The target is an AAA family ATPase from Streptomycetaceae.

Target sequence: MSDWRESMTPEDRAMIAARAPIAPGTLTVLIGPAGSGKSTFTHAVPSGEVISLDALRALVTGGDAGDQASTAEAVQLQNLLLDARLRRGRTVYCDSTNVEQAVRARLVERARLNGRPRLAIVFTTPLDLCLRRNSQRPANRRVPENVLRWQHQLAVESLPGLADEGFDEVRLYPAVSRSGR

Starting binder sequence: MKKKYSVEELAKKFNLSEKERKGVEAVLEYAKEKGFDVDVSAEDFVKFVRKALRRGEKPGGYYKNFDEESAKAFGSMVMVHIQTKVEVDELRR

Here is the predicted structure of the unmutated complex.
Amino acid sequence: MSDWRESMTPEDRAMIAARAPIAPGTLTVLIGPAGSGKSTFTHAVPSGEVISLDALRALVTGGDAGDQASTAEAVQLQNLLLDARLRRGRTVYCDSTNVEQAVRARLVERARLNGRPRLAIVFTTPLDLCLRRNSQRPANRRVPENVLRWQHQLAVESLPGLADEGFDEVRLYPAVSRSGR
Amino acid sequence: MKKKYSVEELAKKFNLSEKERKGVEAVLEYAKEKGFDVDVSAEDFVKFVRKALRRGEKPGGYYKNFDEESAKAFGSMVMVHIQTKVEVDELRR
């Protein structure tokens, strides 16, 4: 399976290193498998700008962010929040794996209809690191390995076509690896 | 407005396997429980069920043995795809 580093040019790496500001009112769609570092990214932005599917599942269930039976209900809440914030011109980060094109299309269309810019941020964390981080999670939050590999593959396969999906910009968030991780 | 789908009618029309029949049942039961509409064509409905089953075929998949909890998770995921198709089609009109 391809590693993001093997597919990146020196120009790609320079773009990733320059974390340009995001225009107010932009819908930013985070794209990446479990363990790819999306939560690290969202900790650096105002929490009121993040719409997290895990958090919405916890709201629906009274505390169980991992309850997959609540996902359809959580998505309904996501749609309501998204529309309300986009109509108001608020900056939004959609924090989910977002690896399926149909899921991204829903988000893009809502931003387009509200006249808001759309940004994709693809998390390029190597598969091995994603798998290691996931294996260190509590069992009730651990994603099965085959599902994670599938998510990673979809993210990799999606990258060349993202610009044609209605995103105004596509950025890469570089994998960060430290000794002993 | 279409009536709710019959598992028996879908099974016959699309020659559903036993696993595919269970997948259709899981979605319909989930939709009924949560008050969601299965507002796509029968062809798209079956297509989404089949796609979701293929994802779960490998060891460690979410939907391997369709116990009650797995059936609800399966139903929820397929409903997200159904709702997404309806929403995107409507938004693009």

Every structure and binding outcome here is predicted by computation, and none has been measured.

## Mutant 1: Phe36Leu/Tyr62Arg/Leu91Asn

Phe36Leu/Tyr62Arg/Leu91Asn is expected to weaken the complex with the target greatly. In the starting design, the binder's loop residue Phe36 rests on the target's Ala72, Glu73 and Gln76. Tyr62, also in a loop, lies against the target's Pro144 and Val147, and Leu91 in binder helix 4 covers the target's Glu109 and Leu113.

The mutant cannot be placed reliably on the target, so its new contacts are unknown. It shrinks one greasy side chain and swaps two others for charged or polar ones, which plausibly costs packing in separate patches, though no single mutation can be blamed. The starting design remains the incumbent.

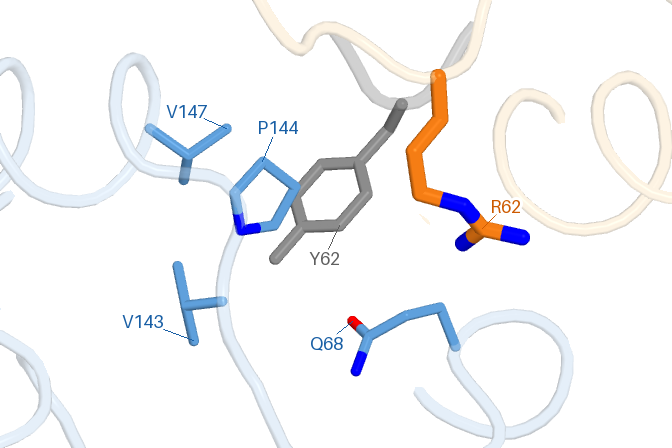
Tyr62Arg near the target's Gln68, Val143, Pro144 and Val147, with the mutant laid onto the earlier pose, the old side chain gray, the new one orange and target residues blue. The close-ups each come from a single predicted structure, whose polar contacts are dashed; a bond that most other predictions lack is treated as absent in the text.

## Mutant 2: Arg55Ala

With Arg55Ala, the binder likely ranks below the incumbent. Arg55, in binder helix 3, forms a salt bridge with the target's Glu100 and lies against its Trp150. Alanine has neither the charge for the first contact nor the length for the second, and no dependable pose emerges. The position appears to need more than a methyl group, and the mutation is dropped.

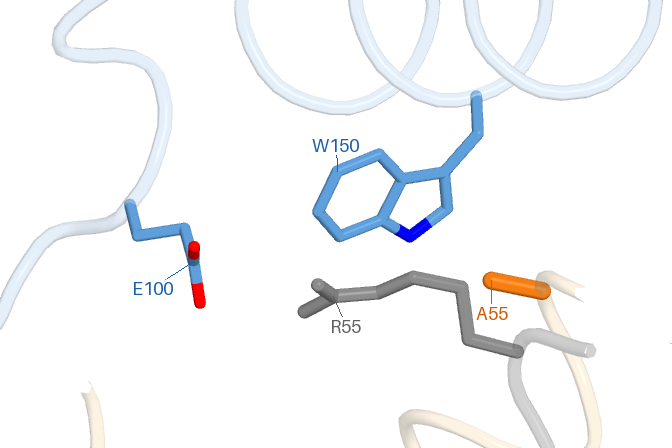
Arg55Ala beside the target's Glu100 and Trp150.

## Mutant 3: Tyr30Ser/Lys58Arg

For Tyr30Ser/Lys58Arg, predicted target binding is sharply diminished. Tyr30, in binder helix 2, hydrogen-bonds to the backbone of the target's Ala69 and sets its ring against Ala72. Lys58, in helix 3, only grazes the target's Asn146.

The mutant's placement is uncertain. Serine keeps a hydroxyl but lacks the ring that holds it out toward the target, so it is a likelier culprit than the conservative change at 58, although the two are not tested apart. Neither is kept.

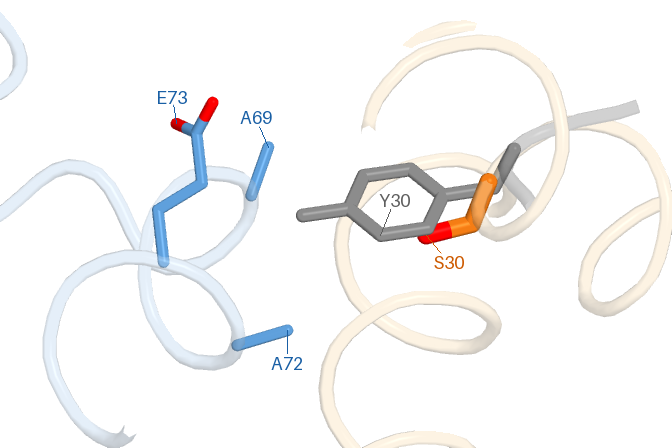
Tyr30Ser beside the target's Ala69, Ala72 and Glu73.

## Mutant 4: Arg55Tyr/Pro59Leu/Arg92Lys

Arg55Tyr/Pro59Leu/Arg92Lys is expected to make the complex much weaker. In the incumbent, Arg55 engages the target's Glu100 and Trp150, and Pro59, a turn further along helix 3, just brushes its Asn146. Arg92, in helix 4, both packs and forms a salt bridge with the target's Glu109.

No trustworthy pose is found. A rigid tyrosine may be unable to follow arginine's path along Trp150, and lysine keeps the positive charge with less reach. The effects cannot be separated from each other or from that of Leu59, and all are discarded.

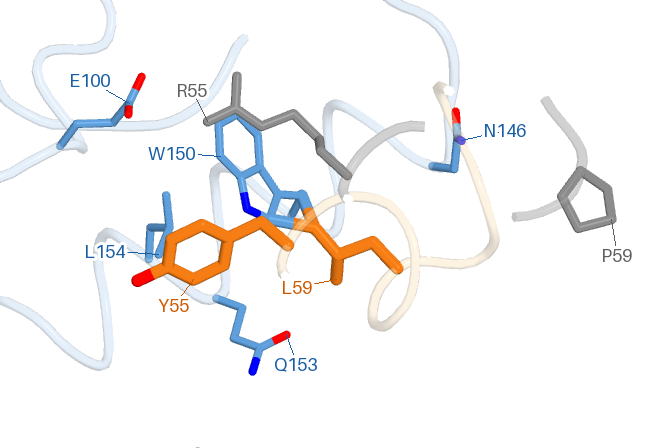
Arg55Tyr/Pro59Leu with the target's Glu100, Asn146, Trp150, Gln153 and Leu154.

## Mutant 5: Ala73Met

With Ala73Met, the binder likely falls below the incumbent. The binder's Ala73, in helix 4, sits against the target's Gln68, about a turn from where the binder's Ser76 hydrogen-bonds to the target backbone. With methionine, the model no longer settles on a convincing pose. The helix probably passes too close to the target here to fit a long side chain, and alanine stays.

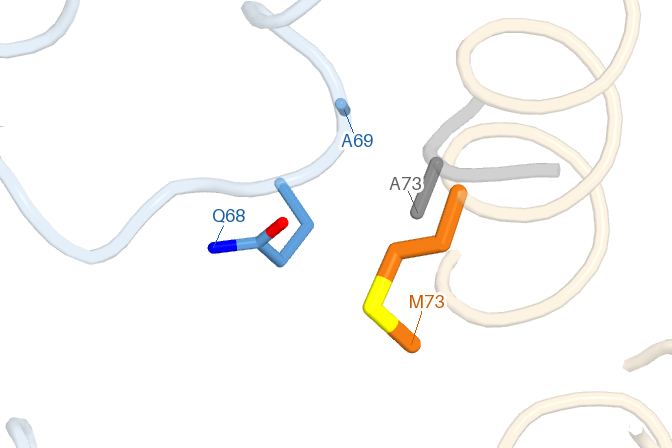
Ala73Met beside the target's Gln68 and Ala69.

## Mutant 6: Ala73Glu/Thr84Ser

For Ala73Glu/Thr84Ser, modelled target binding is greatly diminished. Both positions lie in binder helix 4, where Ala73 touches the target's Gln68, and Thr84 nestles against its Ala102 and Arg106 and hydrogen-bonds to the latter.

The mutant again lacks a reliable pose. Glutamate, like methionine, may crowd position 73, and it adds a charge. Serine could keep the hydrogen bond at 84 but gives up a methyl group available for packing. Either or both may matter, and the incumbent stands.

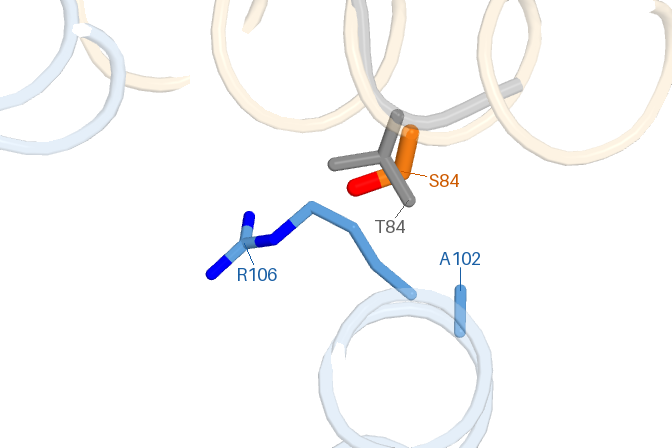
Thr84Ser near the target's Ala102 and Arg106, with the mutant laid onto the earlier pose.

## Mutant 7: Phe36Tyr/Glu87Lys

Phe36Tyr/Glu87Lys is expected to weaken the complex severely. Glu87, in binder helix 4, hydrogen-bonds to the target's Asn79 and forms a salt bridge with its Arg110, while Phe36 covers the target's Ala72, Glu73 and Gln76.

Where this mutant would sit is unclear. Lysine would bring a positive charge toward Arg110, with the target's Arg106 also nearby, so repulsion is a reasonable explanation. The added hydroxyl at 36 could contribute too, and both mutations are set aside.

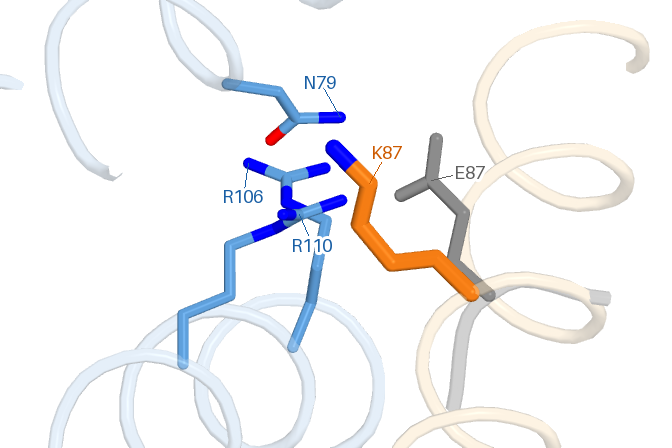
Glu87Lys near the target's Asn79, Arg106 and Arg110, with the mutant laid onto the earlier pose.

## Mutant 8: Glu69Lys

With Glu69Lys, the binder likely ranks above the incumbent. Binder position 69 lies in helix 4 and makes no lasting contact with the target as either glutamate or lysine, so the contacts do not explain the gain. The charge reversal might act through longer-range electrostatics or through the binder's own fold. This mutant becomes the incumbent.

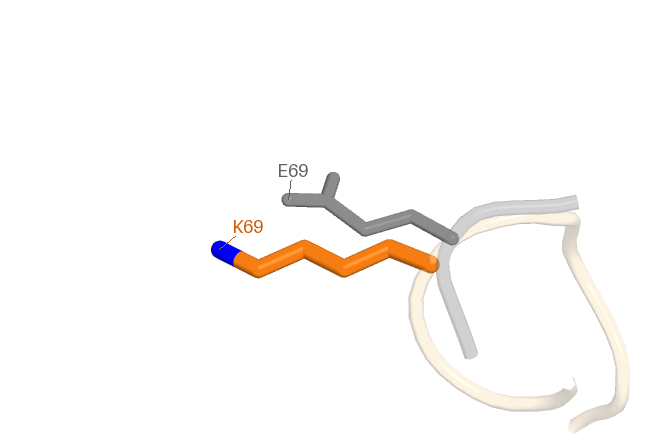
Glu69Lys, with no target residue close enough to be drawn.

## Mutant 9: Val7Ala/Arg55Met

For Val7Ala/Arg55Met, predicted target binding is enhanced. Position 7, in binder helix 1, stays out of contact with the target. In the incumbent's model, Arg55 lies on the target's Trp150 but no longer shows the salt bridge to Glu100. Met55 keeps that packing and adds a backbone hydrogen bond to the target's Asn146, while the binder's Gly61 loses its own to the same residue.

Set beside the alanine and tyrosine mutants, this suggests that a long, flexible chain against Trp150 matters more at 55 than charge does. The gain cannot be assigned to either mutation alone, and both are carried forward.

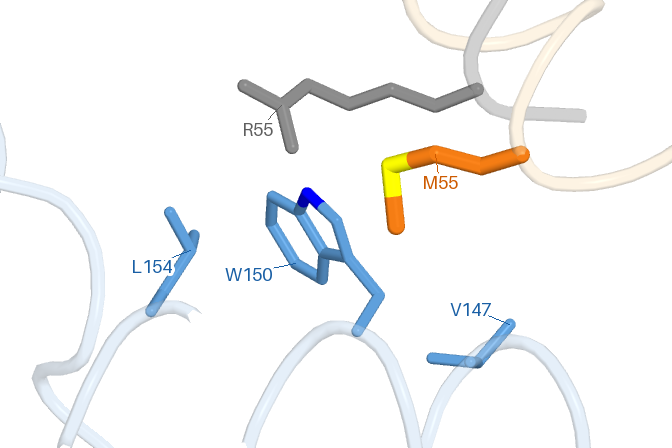
Arg55Met beside the target's Val147, Trp150 and Leu154.

## Mutant 10: Met55Arg/Met77Asn

Met55Arg/Met77Asn is expected to leave the strength of the complex about unchanged. Returning to arginine trades the backbone hydrogen bond with the target's Asn146 for the salt bridge with its Glu100, and the packing on Trp150 persists. Position 77, in binder helix 4, has no consistent target contact in either form. Arginine and methionine seem to serve about equally at 55, unless Asn77 masks a difference. The incumbent keeps both methionines.

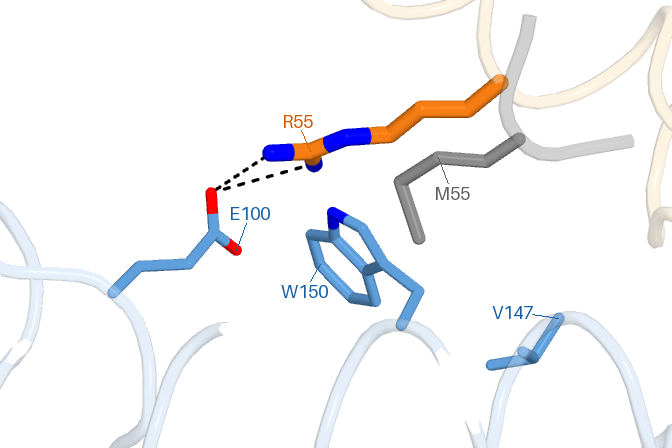
Met55Arg beside the target's Glu100, Val147 and Trp150.

## Mutant 11: Val38Ile/Met55Arg/Pro59Met

With Val38Ile/Met55Arg/Pro59Met, the binder likely outranks the incumbent. Where Pro59 hardly reaches the target's Asn146, Met59 packs against Asn146, Val147 and Trp150 and makes a backbone hydrogen bond to Asn146. Arg55 gives up methionine's bond to that residue, regains the salt bridge to Glu100 and stays on Trp150. Loop position 38 remains off the interface.

Elsewhere, the binder's Tyr62 leaves the target's Pro144 and Val147, Phe36 picks up Glu73, and Leu91 gains a backbone hydrogen bond to Arg112. Met59 filling the greasy patch at Val147 and Trp150 is the most appealing explanation, though it is not isolated. All three mutations pass into the new incumbent.

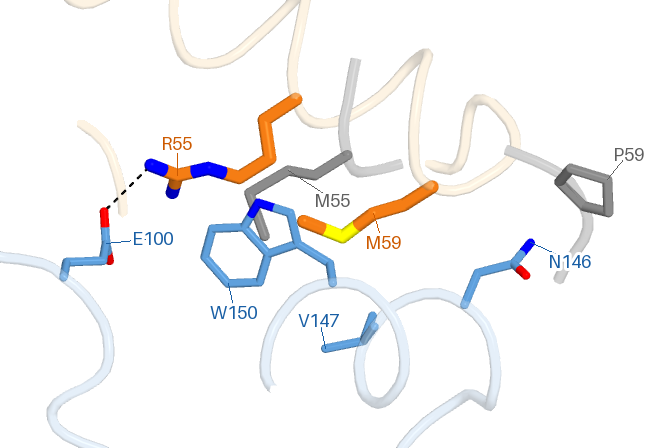
Met55Arg/Pro59Met with the target's Glu100, Asn146, Val147 and Trp150.

## Mutant 12: Phe36Trp/Tyr62Phe

For Phe36Trp/Tyr62Phe, computed target binding drops steeply. Trp36 covers the same target residues as Phe36, namely Ala72, Glu73 and Gln76, and position 62 holds no stable contact before or after.

The differences appear along binder helix 4. Met79 leaves the target's Ala72, Thr84 loses its hydrogen bond to Arg106, and Val88 comes off Ala105, while the binder's Ala73 gains contact with Gln68. The larger ring may shift how the helix sits, though the hydroxyl lost at 62 could also matter. Neither mutation is retained.

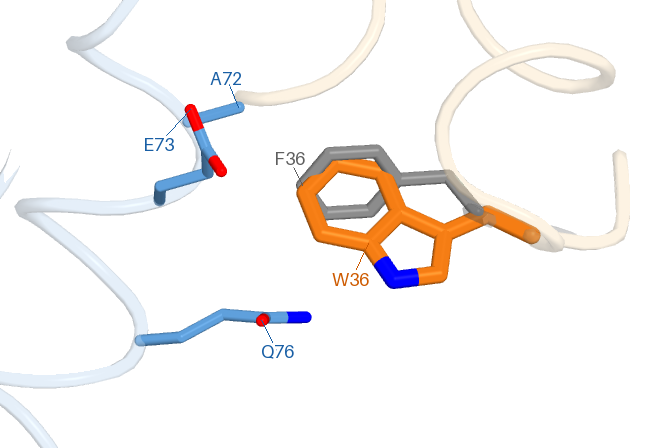
Phe36Trp beside the target's Ala72, Glu73 and Gln76.

## Mutant 13: Val88Ile/Arg92Gly

Val88Ile/Arg92Gly is expected to leave the complex far weaker. Near the end of binder helix 4, Val88 fits against the target's Ala105 and Arg106, and Arg92 packs and pairs with its Glu109. Neither Ile88 nor Gly92 keeps a regular contact. Between them, Leu91 loses its packing on the target's Arg110 and its backbone hydrogen bond to Arg112, although the binder's Tyr62 returns to Val147.

Glycine removes the salt bridge and tends to fray helices, and isoleucine may be too large for valine's place. Together they appear to loosen this end of the helix, so the incumbent is unchanged.

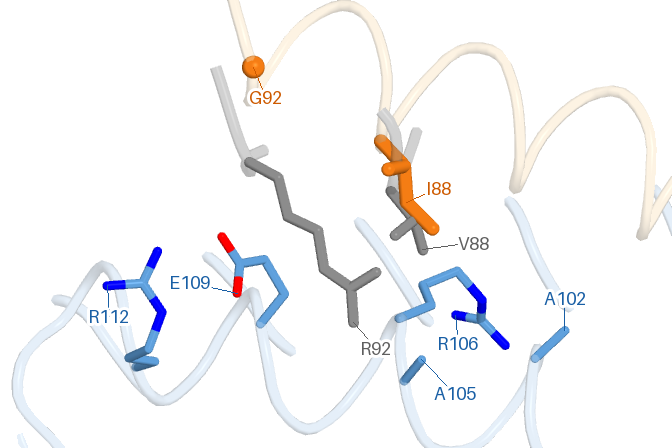
Val88Ile/Arg92Gly with the target's Ala102, Ala105, Arg106, Glu109 and Arg112.

## Mutant 14: Lys3Glu

With Lys3Glu, the binder likely ranks alongside the incumbent. Position 3, in the binder's N-terminal loop, does not engage the target with either charge. The binder's Met79 slips off the target's Ala72 at no evident cost, which suggests that this contact is dispensable. Lys3 stays.

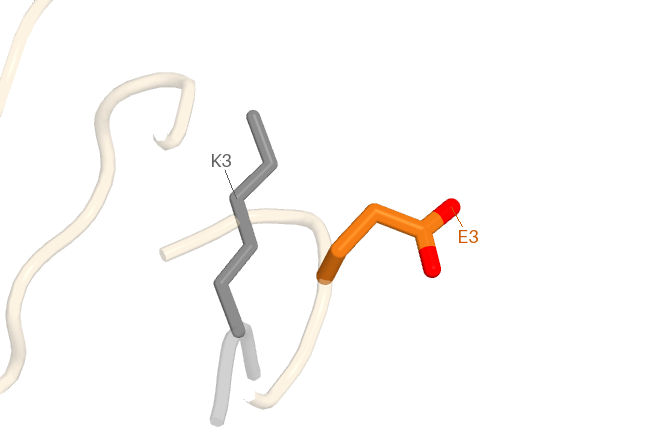
Lys3Glu, with the old binder laid onto the new pose and no target residue close enough to be drawn.

## Mutant 15: Val24Ala/Met77Asn

For Val24Ala/Met77Asn, predicted target binding is enhanced. Neither position 24, in binder helix 2, nor position 77, in helix 4, holds a contact with the target before or after. The binder's Tyr62 regains the target's Val147, while Met79 leaves Ala72 and Leu91 loses its backbone hydrogen bond to Arg112.

These shifts do not account for the gain. Asn77 appeared earlier in a neutral mutant, which hints at Ala24, but the background differs. Both mutations are carried forward.

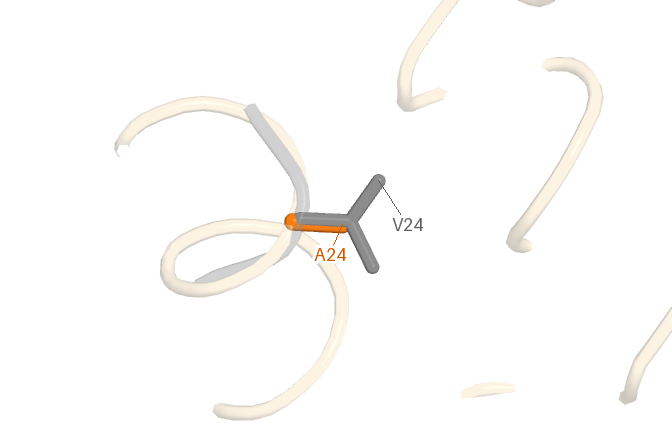
Val24Ala, with no target residue close enough to be drawn.

## The resulting design

The best design overall carries Val7Ala/Val24Ala/Val38Ile/Pro59Met/Glu69Lys/Met77Asn, with Arg55 restored. It is predicted to bind far better than the start, with a confidently modelled interface. Among the mutated residues, only Met59 steadily touches the target.

Final binder sequence: MKKKYSAEELAKKFNLSEKERKGAEAVLEYAKEKGFDIDVSAEDFVKFVRKALRRGEKMGGYYKNFDEKSAKAFGSNVMVHIQTKVEVDELRR

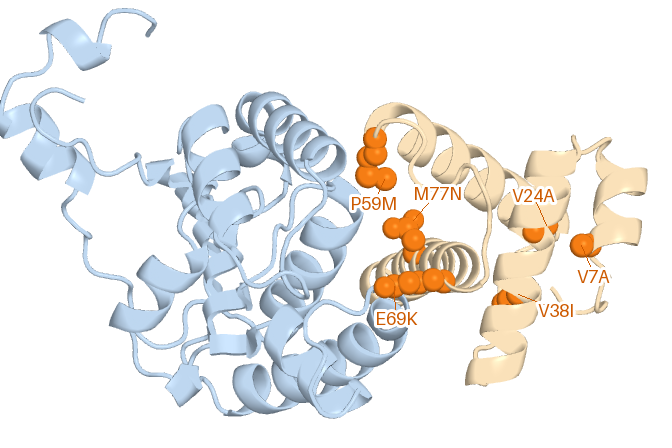
The whole final complex, with the target pale blue, the binder pale orange and the side chains that differ from the start as orange spheres.

## What this target wants

The predictions favor keeping binder helix 4 as the spine of the interface. Ser76 hydrogen-bonds to the target backbone at Gln68, Ala69, Thr71 and Ala72, Val80 rests on Thr71, Ala72 and Val75, and His81 hydrogen-bonds to Glu100, although these binder positions are never varied. Further along, the favored pattern is compact Thr84 and Val88 against the target's Arg106, acidic Glu87 toward Asn79 and Arg110, greasy Leu91 on Leu113, and Arg92 opposite Glu109.

On one flank, the models favor the binder's Tyr30 and Phe36 over the target's Ala72, with Lys34 paired to its Glu73. On the other, they favor long, flexible side chains over the target's Val147 and Trp150: arginine or methionine at 55 and methionine at 59, with Tyr62 alongside.

The clearest things to avoid, each predicted to weaken binding on its own, are truncating binder position 55 to alanine and putting a bulky residue such as methionine at 73. Replacing Tyr30 or Phe36, reversing the charge at 87, and disturbing Val88 or Arg92 also fare badly, though only in combinations. Positions outside the interface deserve a look as well, since some predicted gains arise there without a clear explanation in the contacts.